The target was a NUDIX hydrolase from Rhodospirillum rubrum.

Target sequence: MISQPAGPAASRIGPAIRSRFIAVYPFARIDGEPRMLMLHRARGVFQGHWYMVTGTIEPGERAWRAAERELAEETGLIARALYSADFTDSFYNPADECIELVPAFLAVVDDDPPITLNHEADAFQWCDRAGVLALMPFAGHRRALADLWPTALDTPPAPWLRLLPKPAPGL

Starting binder: EFTLEEKLEIYEDMFEETVKSDDKDYALKQLGVILIGADENINEQEKDPDTDLDLLKEKKKLFKEAQKKFDKVMAQ

Predicted starting complex, target first:
Amino acid sequence: MISQPAGPAASRIGPAIRSRFIAVYPFARIDGEPRMLMLHRARGVFQGHWYMVTGTIEPGERAWRAAERELAEETGLIARALYSADFTDSFYNPADECIELVPAFLAVVDDDPPITLNHEADAFQWCDRAGVLALMPFAGHRRALADLWPTALDTPPAPWLRLLPKPAPGL
Amino acid sequence: EFTLEEKLEIYEDMFEETVKSDDKDYALKQLGVILIGADENINEQEKDPDTDLDLLKEKKKLFKEAQKKFDKVMAQ
Repeated sequence: MISQPAGPAASRIGPAIRSRFIAVYPFARIDGEPRMLMLHRARGVFQGHWYMVTGTIEPGERAWRAAERELAEETGLIARALYSADFTDSFYNPADECIELVPAFLAVVDDDPPITLNHEADAFQWCDRAGVLALMPFAGHRRALADLWPTALDTPPAPWLRLLPKPAPGL
Repeated sequence: EFTLEEKLEIYEDMFEETVKSDDKDYALKQLGVILIGADENINEQEKDPDTDLDLLKEKKKLFKEAQKKFDKVMAQ
């Protein structure tokens, strides 16, 4: 089914709303310390740069399912808990006359996990907070990660942000 | 109304402003979605047996040039 049937053109005012992409912040304890996974991208627009897990939502797919799928496909990681990161990047796209909305997700994974990269990245790095903020090219993501960091692994995010039903660590 | 070629032209215009701008974040988002769209269109045309291969070559050349400029802004 076409996801956006045409409405009456004369009655529409302003840009369309479009959400095609997701971002995932994978967190794990590495040697006992909280770290976030950064990928050195080998393909696509961000090739040659450090970035987080990202991807396109497939037709009929829920955004948070796309986050799980992309995490597994790009890194082999399985989230034991998945949350909305309480951040959606947004901007006006004049070329397509739309507002782009990119929801971000926090994925909590097992400690010291193995990584199996697919073709989308050629290196990875488990970064501390300072390292992530130094490598992350977008201010919105840097702000979201700086706010999220103290609670990502030690104190789970607010319960209404939880998307996967797996119990999160904590009380 | 915007074709892929028109989107790439918008990208070139925006590149000049991006190089001069303190608002790198906004400019990179705009350039990024245009490049993503161009890449998707090129991939679709590669699969279409009716595609004009000379025009596709020109689109690929423009895409590669735009990507190089994007990479410069990302690296500073």

None of these binders was made or assayed; all structures and binding effects were predictions.

## Step 1: Positions 2, 28 and 67

The binder's phenylalanine 2 and leucine 28 were changed to tyrosine, and glutamine 67 to arginine. Phe2 had rested on target Ala95, Leu28 had grazed target Phe138, and Gln67 had lain against target Val45, hydrogen bonding to its backbone. The predicted effect on binding was an impairment. The variant could not be placed reliably on the target, and no single substitution could be blamed.

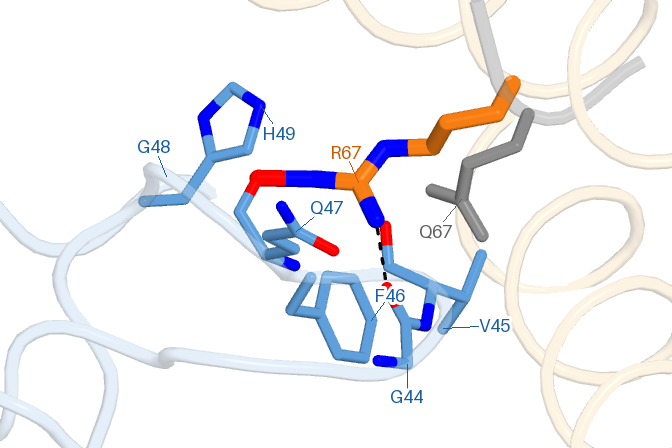
Glutamine 67 to arginine near target Val45, Phe46 and His49, with the old side chain gray, the new one orange and target residues blue. Dashes in these pictures mark polar contacts in a single prediction; the description keeps to bonds found in a majority of the models.

## Step 2: Position 74

Methionine 74, which touched target Phe46, His49 and Pro137, was changed to tryptophan. This was expected to leave the binder holding the target less tightly. No dependable binding mode emerged; the rigid indole may have been too bulky for a site that accommodated flexible methionine.

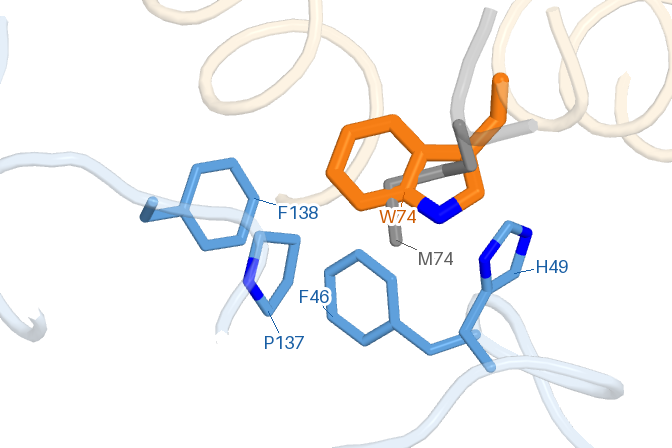
Methionine 74 to tryptophan beside target Phe46, His49, Pro137 and Phe138.

## Step 3: Positions 29, 30 and 33

Lysine 29 went to phenylalanine, glutamine 30 to histidine and valine 33 to alanine, all in the binder's second helix. Lys29 had formed a salt bridge with target Asp89 and touched Phe91 and Phe138. Gln30 had hydrogen bonded to the backbone of target Tyr92, and Val33 had met target Phe91, Asn93 and Glu100. The variant's interface was predicted to bind worse. Its geometry was uncertain, but lost polar pairing or reduced packing could have contributed.

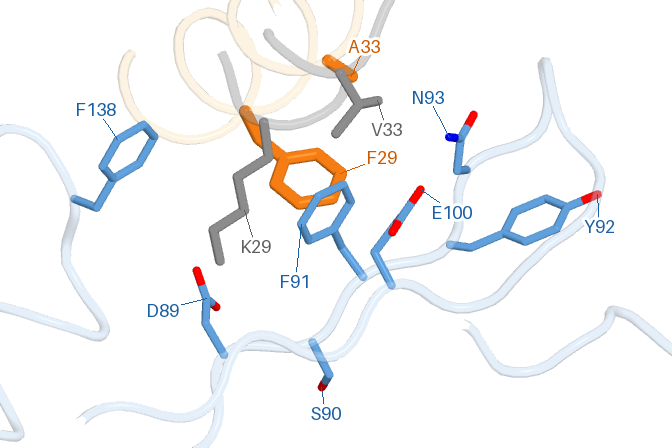
Lysine 29 to phenylalanine and valine 33 to alanine, overlaid on the parent's pose near target Asp89, Phe91 and Asn93.

## Step 4: Position 30

Glutamine 30, the partner of the target's Tyr92 backbone, was changed to glutamate. Of the two designs, the better predicted binder was the parent. The variant found no convincing position. Glutamate keeps glutamine's shape but cannot donate a hydrogen bond when charged, which may have broken the backbone contact.

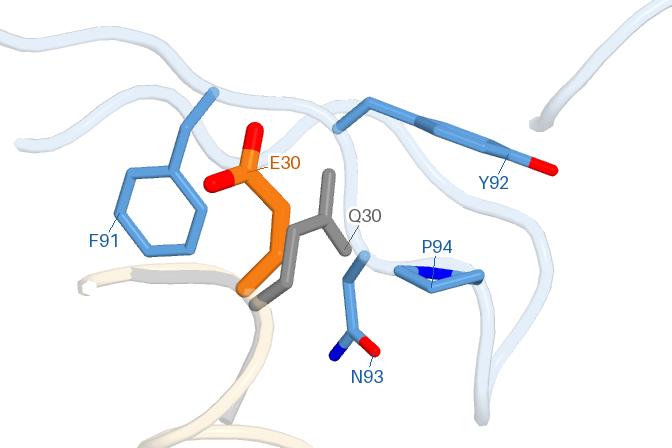
Glutamine 30 to glutamate beside target Phe91, Tyr92 and Asn93.

## Step 5: Position 25

Aspartate 25, in glancing contact with target Pro137, Phe138 and Ala139, was changed to isoleucine. With this substitution, computed affinity fell. The complex was poorly defined, although the result suggested that this position preferred a carboxylate despite its nonpolar neighbors.

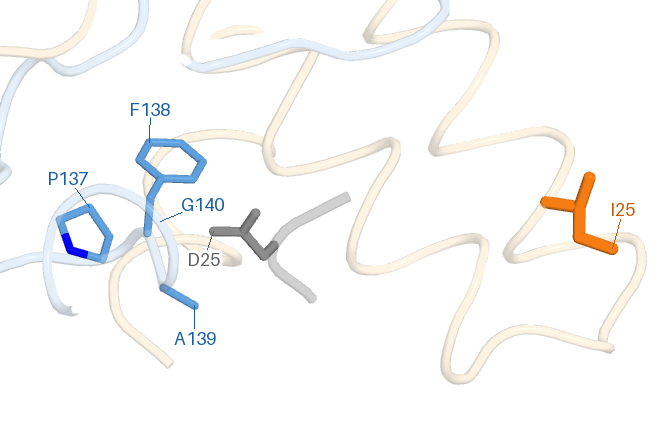
Aspartate 25 to isoleucine, overlaid on the parent's pose near target Pro137, Phe138 and Ala139.

## Step 6: Position 35

Leucine 35, which leaned on target Val45, was changed to alanine. The modelled result was impaired binding. No reliable arrangement was found; alanine was presumably too short to preserve the hydrophobic contact.

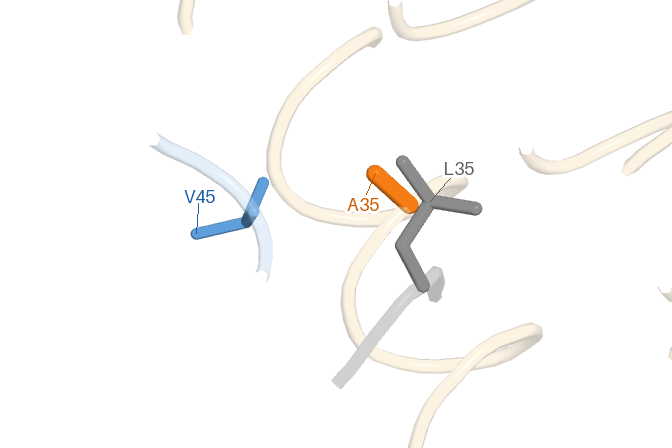
Leucine 35 to alanine beside target Val45.

## Step 7: Positions 26, 29 and 67

Tyrosine 26 went to glycine, lysine 29 to histidine and glutamine 67 to threonine. Tyr26 had brushed target Tyr92, Lys29 had engaged target Asp89, Phe91 and Phe138, and Gln67 had held target Val45. Together, the substitutions were predicted to loosen binding. The new contacts could not be established. Glycine may have destabilized the second helix, but its effect was not isolated.

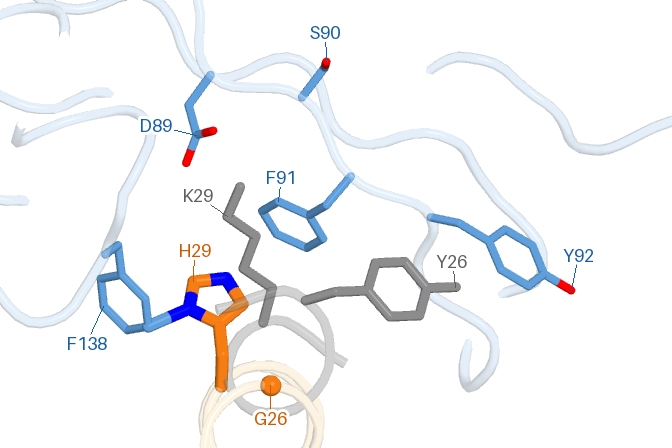
Lysine 29 to histidine and tyrosine 26 to glycine near target Asp89, Phe91 and Tyr92.

## Step 8: Positions 29, 35 and 71

Lysine 29 went to arginine, leucine 35 to glutamine and aspartate 71 to serine. Their target contacts had included, respectively, the Asp89 salt bridge, packing against Val45 and a hydrogen bond to His49. This interface was computed to bind worse, and the starting design remained the parent. With no trustworthy placement of the variant, the loss could not be traced to any one site.

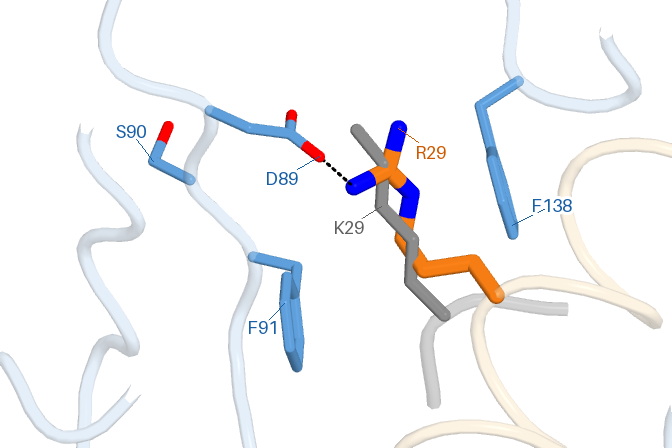
Lysine 29 to arginine near target Asp89, Phe91 and Phe138.

## Step 9: Position 5

Glutamate 5, in the first helix and without lasting target contact, was changed to lysine. Between parent and variant, the better predicted binder was by far the variant, which became the parent.

Lys5 made no lasting contact either. Elsewhere, binder Lys29 lost its packing against target Asp89, as did binder Ile34 against target Ala95. These changes did not explain the gain. Reversing a charge in an acidic stretch may have eased repulsion within the binder.

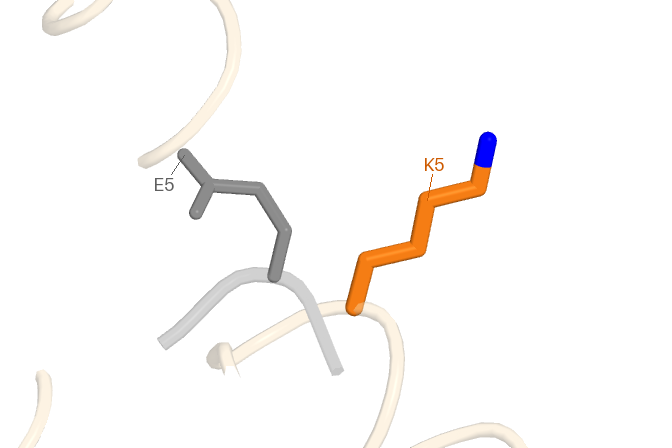
Glutamate 5 to lysine, with no target residue near enough to draw.

## Step 10: Position 69

Lysine 69, in the third helix and also lacking a steady target partner, was changed to glutamine. Predicted affinity rose sharply, and the substitution was carried forward.

Gln69 did not engage the target, but the binder shifted. Its Ile10 gained contact with target Pro94, and its Tyr11 settled against target Asn93 with a hydrogen bond. Binder Asp25 and Leu28 lost contact with target Phe138, and Asp25 lost a hydrogen bond to the backbone of target Ala139. The benefit was plausibly indirect, arising from closer engagement of the first helix.

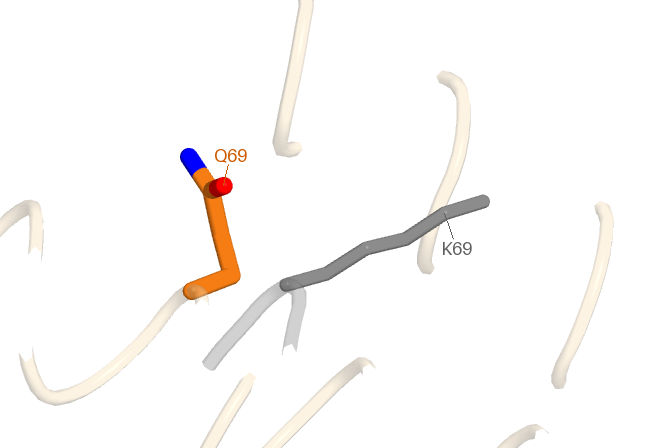
Lysine 69 to glutamine, with the earlier binder overlaid on the new pose and no target residue in range.

## Step 11: Positions 28, 29 and 70

Leucine 28 went to methionine, lysine 29 to arginine and phenylalanine 70 to tyrosine. Leu28 had touched target Pro137, while Lys29 had met target Phe91 and hydrogen bonded to the Ser90 backbone. Phe70 had nestled among target Phe46, His49, Pro137 and Phe138. The computed effect was an impairment, so the parent stayed.

Met28 and Arg29 both reached target Phe138, and Arg29 formed a salt bridge with target Asp89. Tyr70, however, lost Phe138, and binder Tyr11, Ile36 and Met74 each lost some packing. The added hydroxyl may have suited the largely nonpolar site poorly, although it was never tried alone.

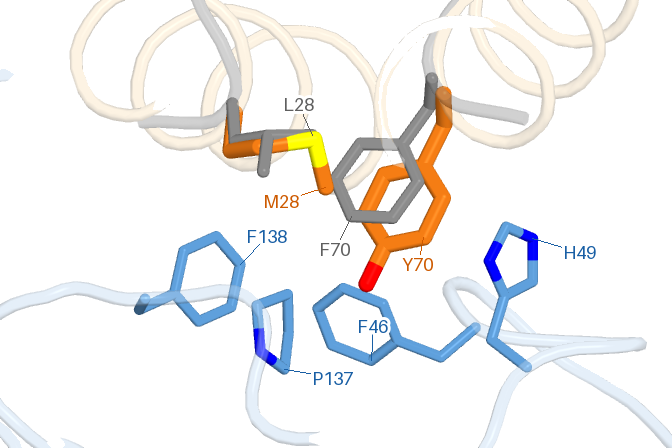
Phenylalanine 70 to tyrosine and leucine 28 to methionine among target Phe46, His49, Pro137 and Phe138.

## Step 12: Position 17

Glutamate 17, a first-helix residue with no persistent target contact, was changed to aspartate. This was expected to leave binding about as tight, and the parent was retained. Asp17 likewise had no target partner, and shortening the side chain while keeping its charge apparently mattered little.

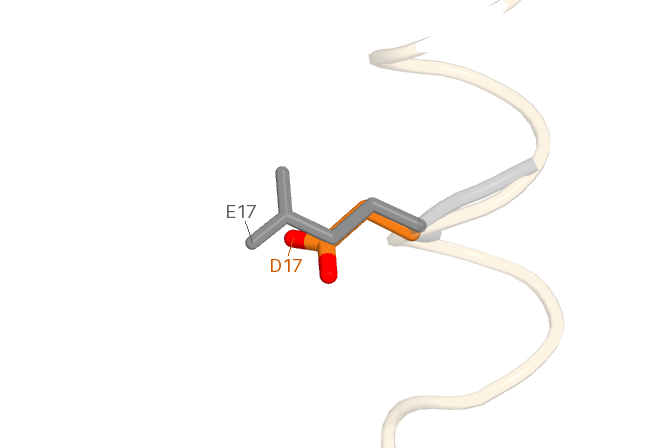
Glutamate 17 to aspartate, with no target residue close enough to show.

## Step 13: Positions 29, 59 and 65

Lysine 29 went to histidine, lysine 59 to tyrosine and glutamate 65 to glutamine. Only Lys29 had steadily contacted the target, at Ser90 and Phe91. The variant's interface was predicted to bind better, and all three substitutions were kept.

His29 lay against target Phe91 without the Ser90 hydrogen bond, while Tyr59 and Gln65 formed no stable target contacts. Binder Leu35 moved from target Val45 to Phe46, binder Phe63 took up Val45, and binder Glu40 lost a salt bridge to target Arg18. The rearranged hydrophobic packing may have outweighed the polar losses, but no substitution could be credited individually.

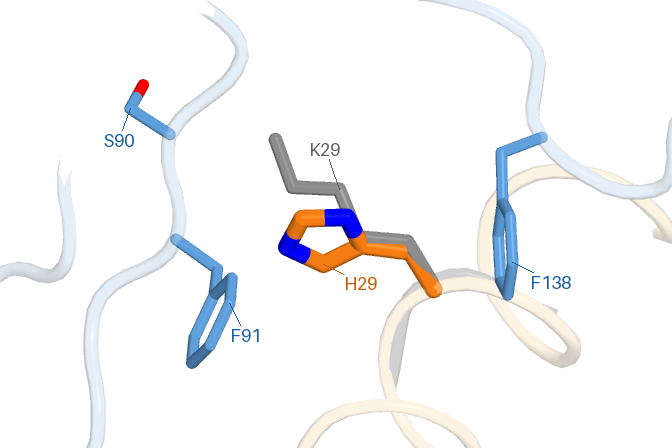
Lysine 29 to histidine beside target Ser90, Phe91 and Phe138.

## Step 14: Position 35

Leucine 35, now against target Phe46, was changed to valine. Of the pair, the parent was the better modelled binder and was kept. Val35 touched both target Val45 and Phe46, and binder Gln67 gained a hydrogen bond to the Phe46 backbone, so the contacts did not explain the loss. Valine, like alanine earlier, may have filled the space less well than leucine.

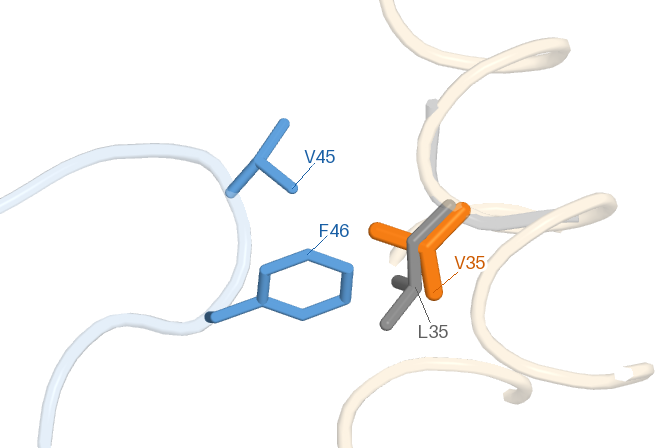
Leucine 35 to valine beside target Val45 and Phe46.

## Step 15: Position 10

Isoleucine 10, which sat against target Pro94 and Ala95, was changed to valine. Predicted affinity held roughly level, and the parent stood. Val10 kept both contacts, suggesting that isoleucine's extra carbon was dispensable.

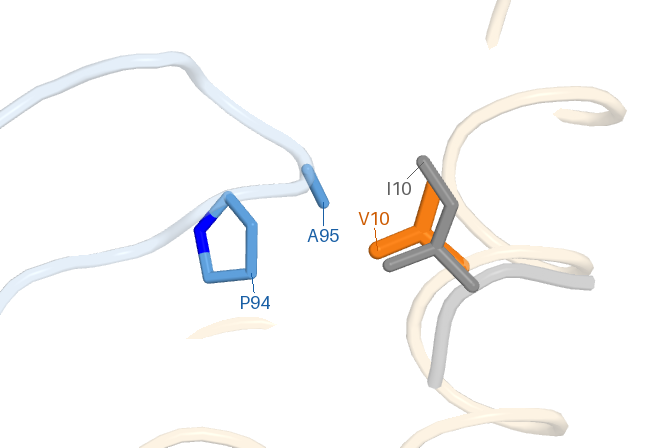
Isoleucine 10 to valine beside target Pro94 and Ala95.

## What the predictions favored

The best design combined glutamate 5 to lysine, lysine 29 to histidine, lysine 59 to tyrosine, glutamate 65 to glutamine and lysine 69 to glutamine. It was predicted to bind far better than the start, through a confidently modelled interface.

Final binder: EFTLKEKLEIYEDMFEETVKSDDKDYALHQLGVILIGADENINEQEKDPDTDLDLLKEYKKLFKQAQKQFDKVMAQ

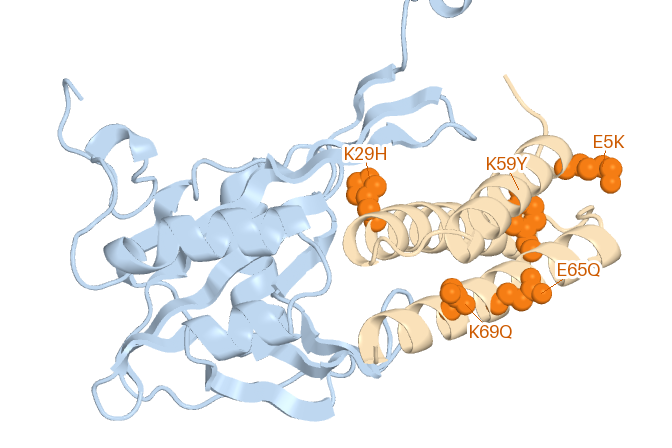
The final complex, with the target pale blue, the binder pale orange and side chains that differ from the start as orange spheres.

The predictions favored a largely nonpolar interface spread over three helices. Binder Phe70, supported by Met74 and Leu28, covered the target patch of Phe46, His49, Pro137 and Phe138. Binder Leu35, Ile36 and Phe63 covered the target's Val45–Phe46 loop, while binder His29, Val33 and Ile36 met target Phe91. Target Pro94 and Ala95 accepted either isoleucine or valine at binder position 10.

Polar partners completed the interface. Binder Tyr11 and Asp71 hydrogen bonded to target Asn93 and His49, and binder Lys7, Asp25 and Glu40 formed salt bridges with target Asp96, Arg142 and Arg20, respectively, although Glu40 also lay near the like-charged Asp96.

The predictions disfavored tryptophan at binder position 74, glutamate at 30, isoleucine at 25 and the smaller alanine or valine at 35. The largest computed gains came from Lys5 and Gln69, neither in steady contact with the target. The favored course was thus to preserve the fit of the hydrophobic side chains and the polar pairs around them, while also varying charged residues outside the interface.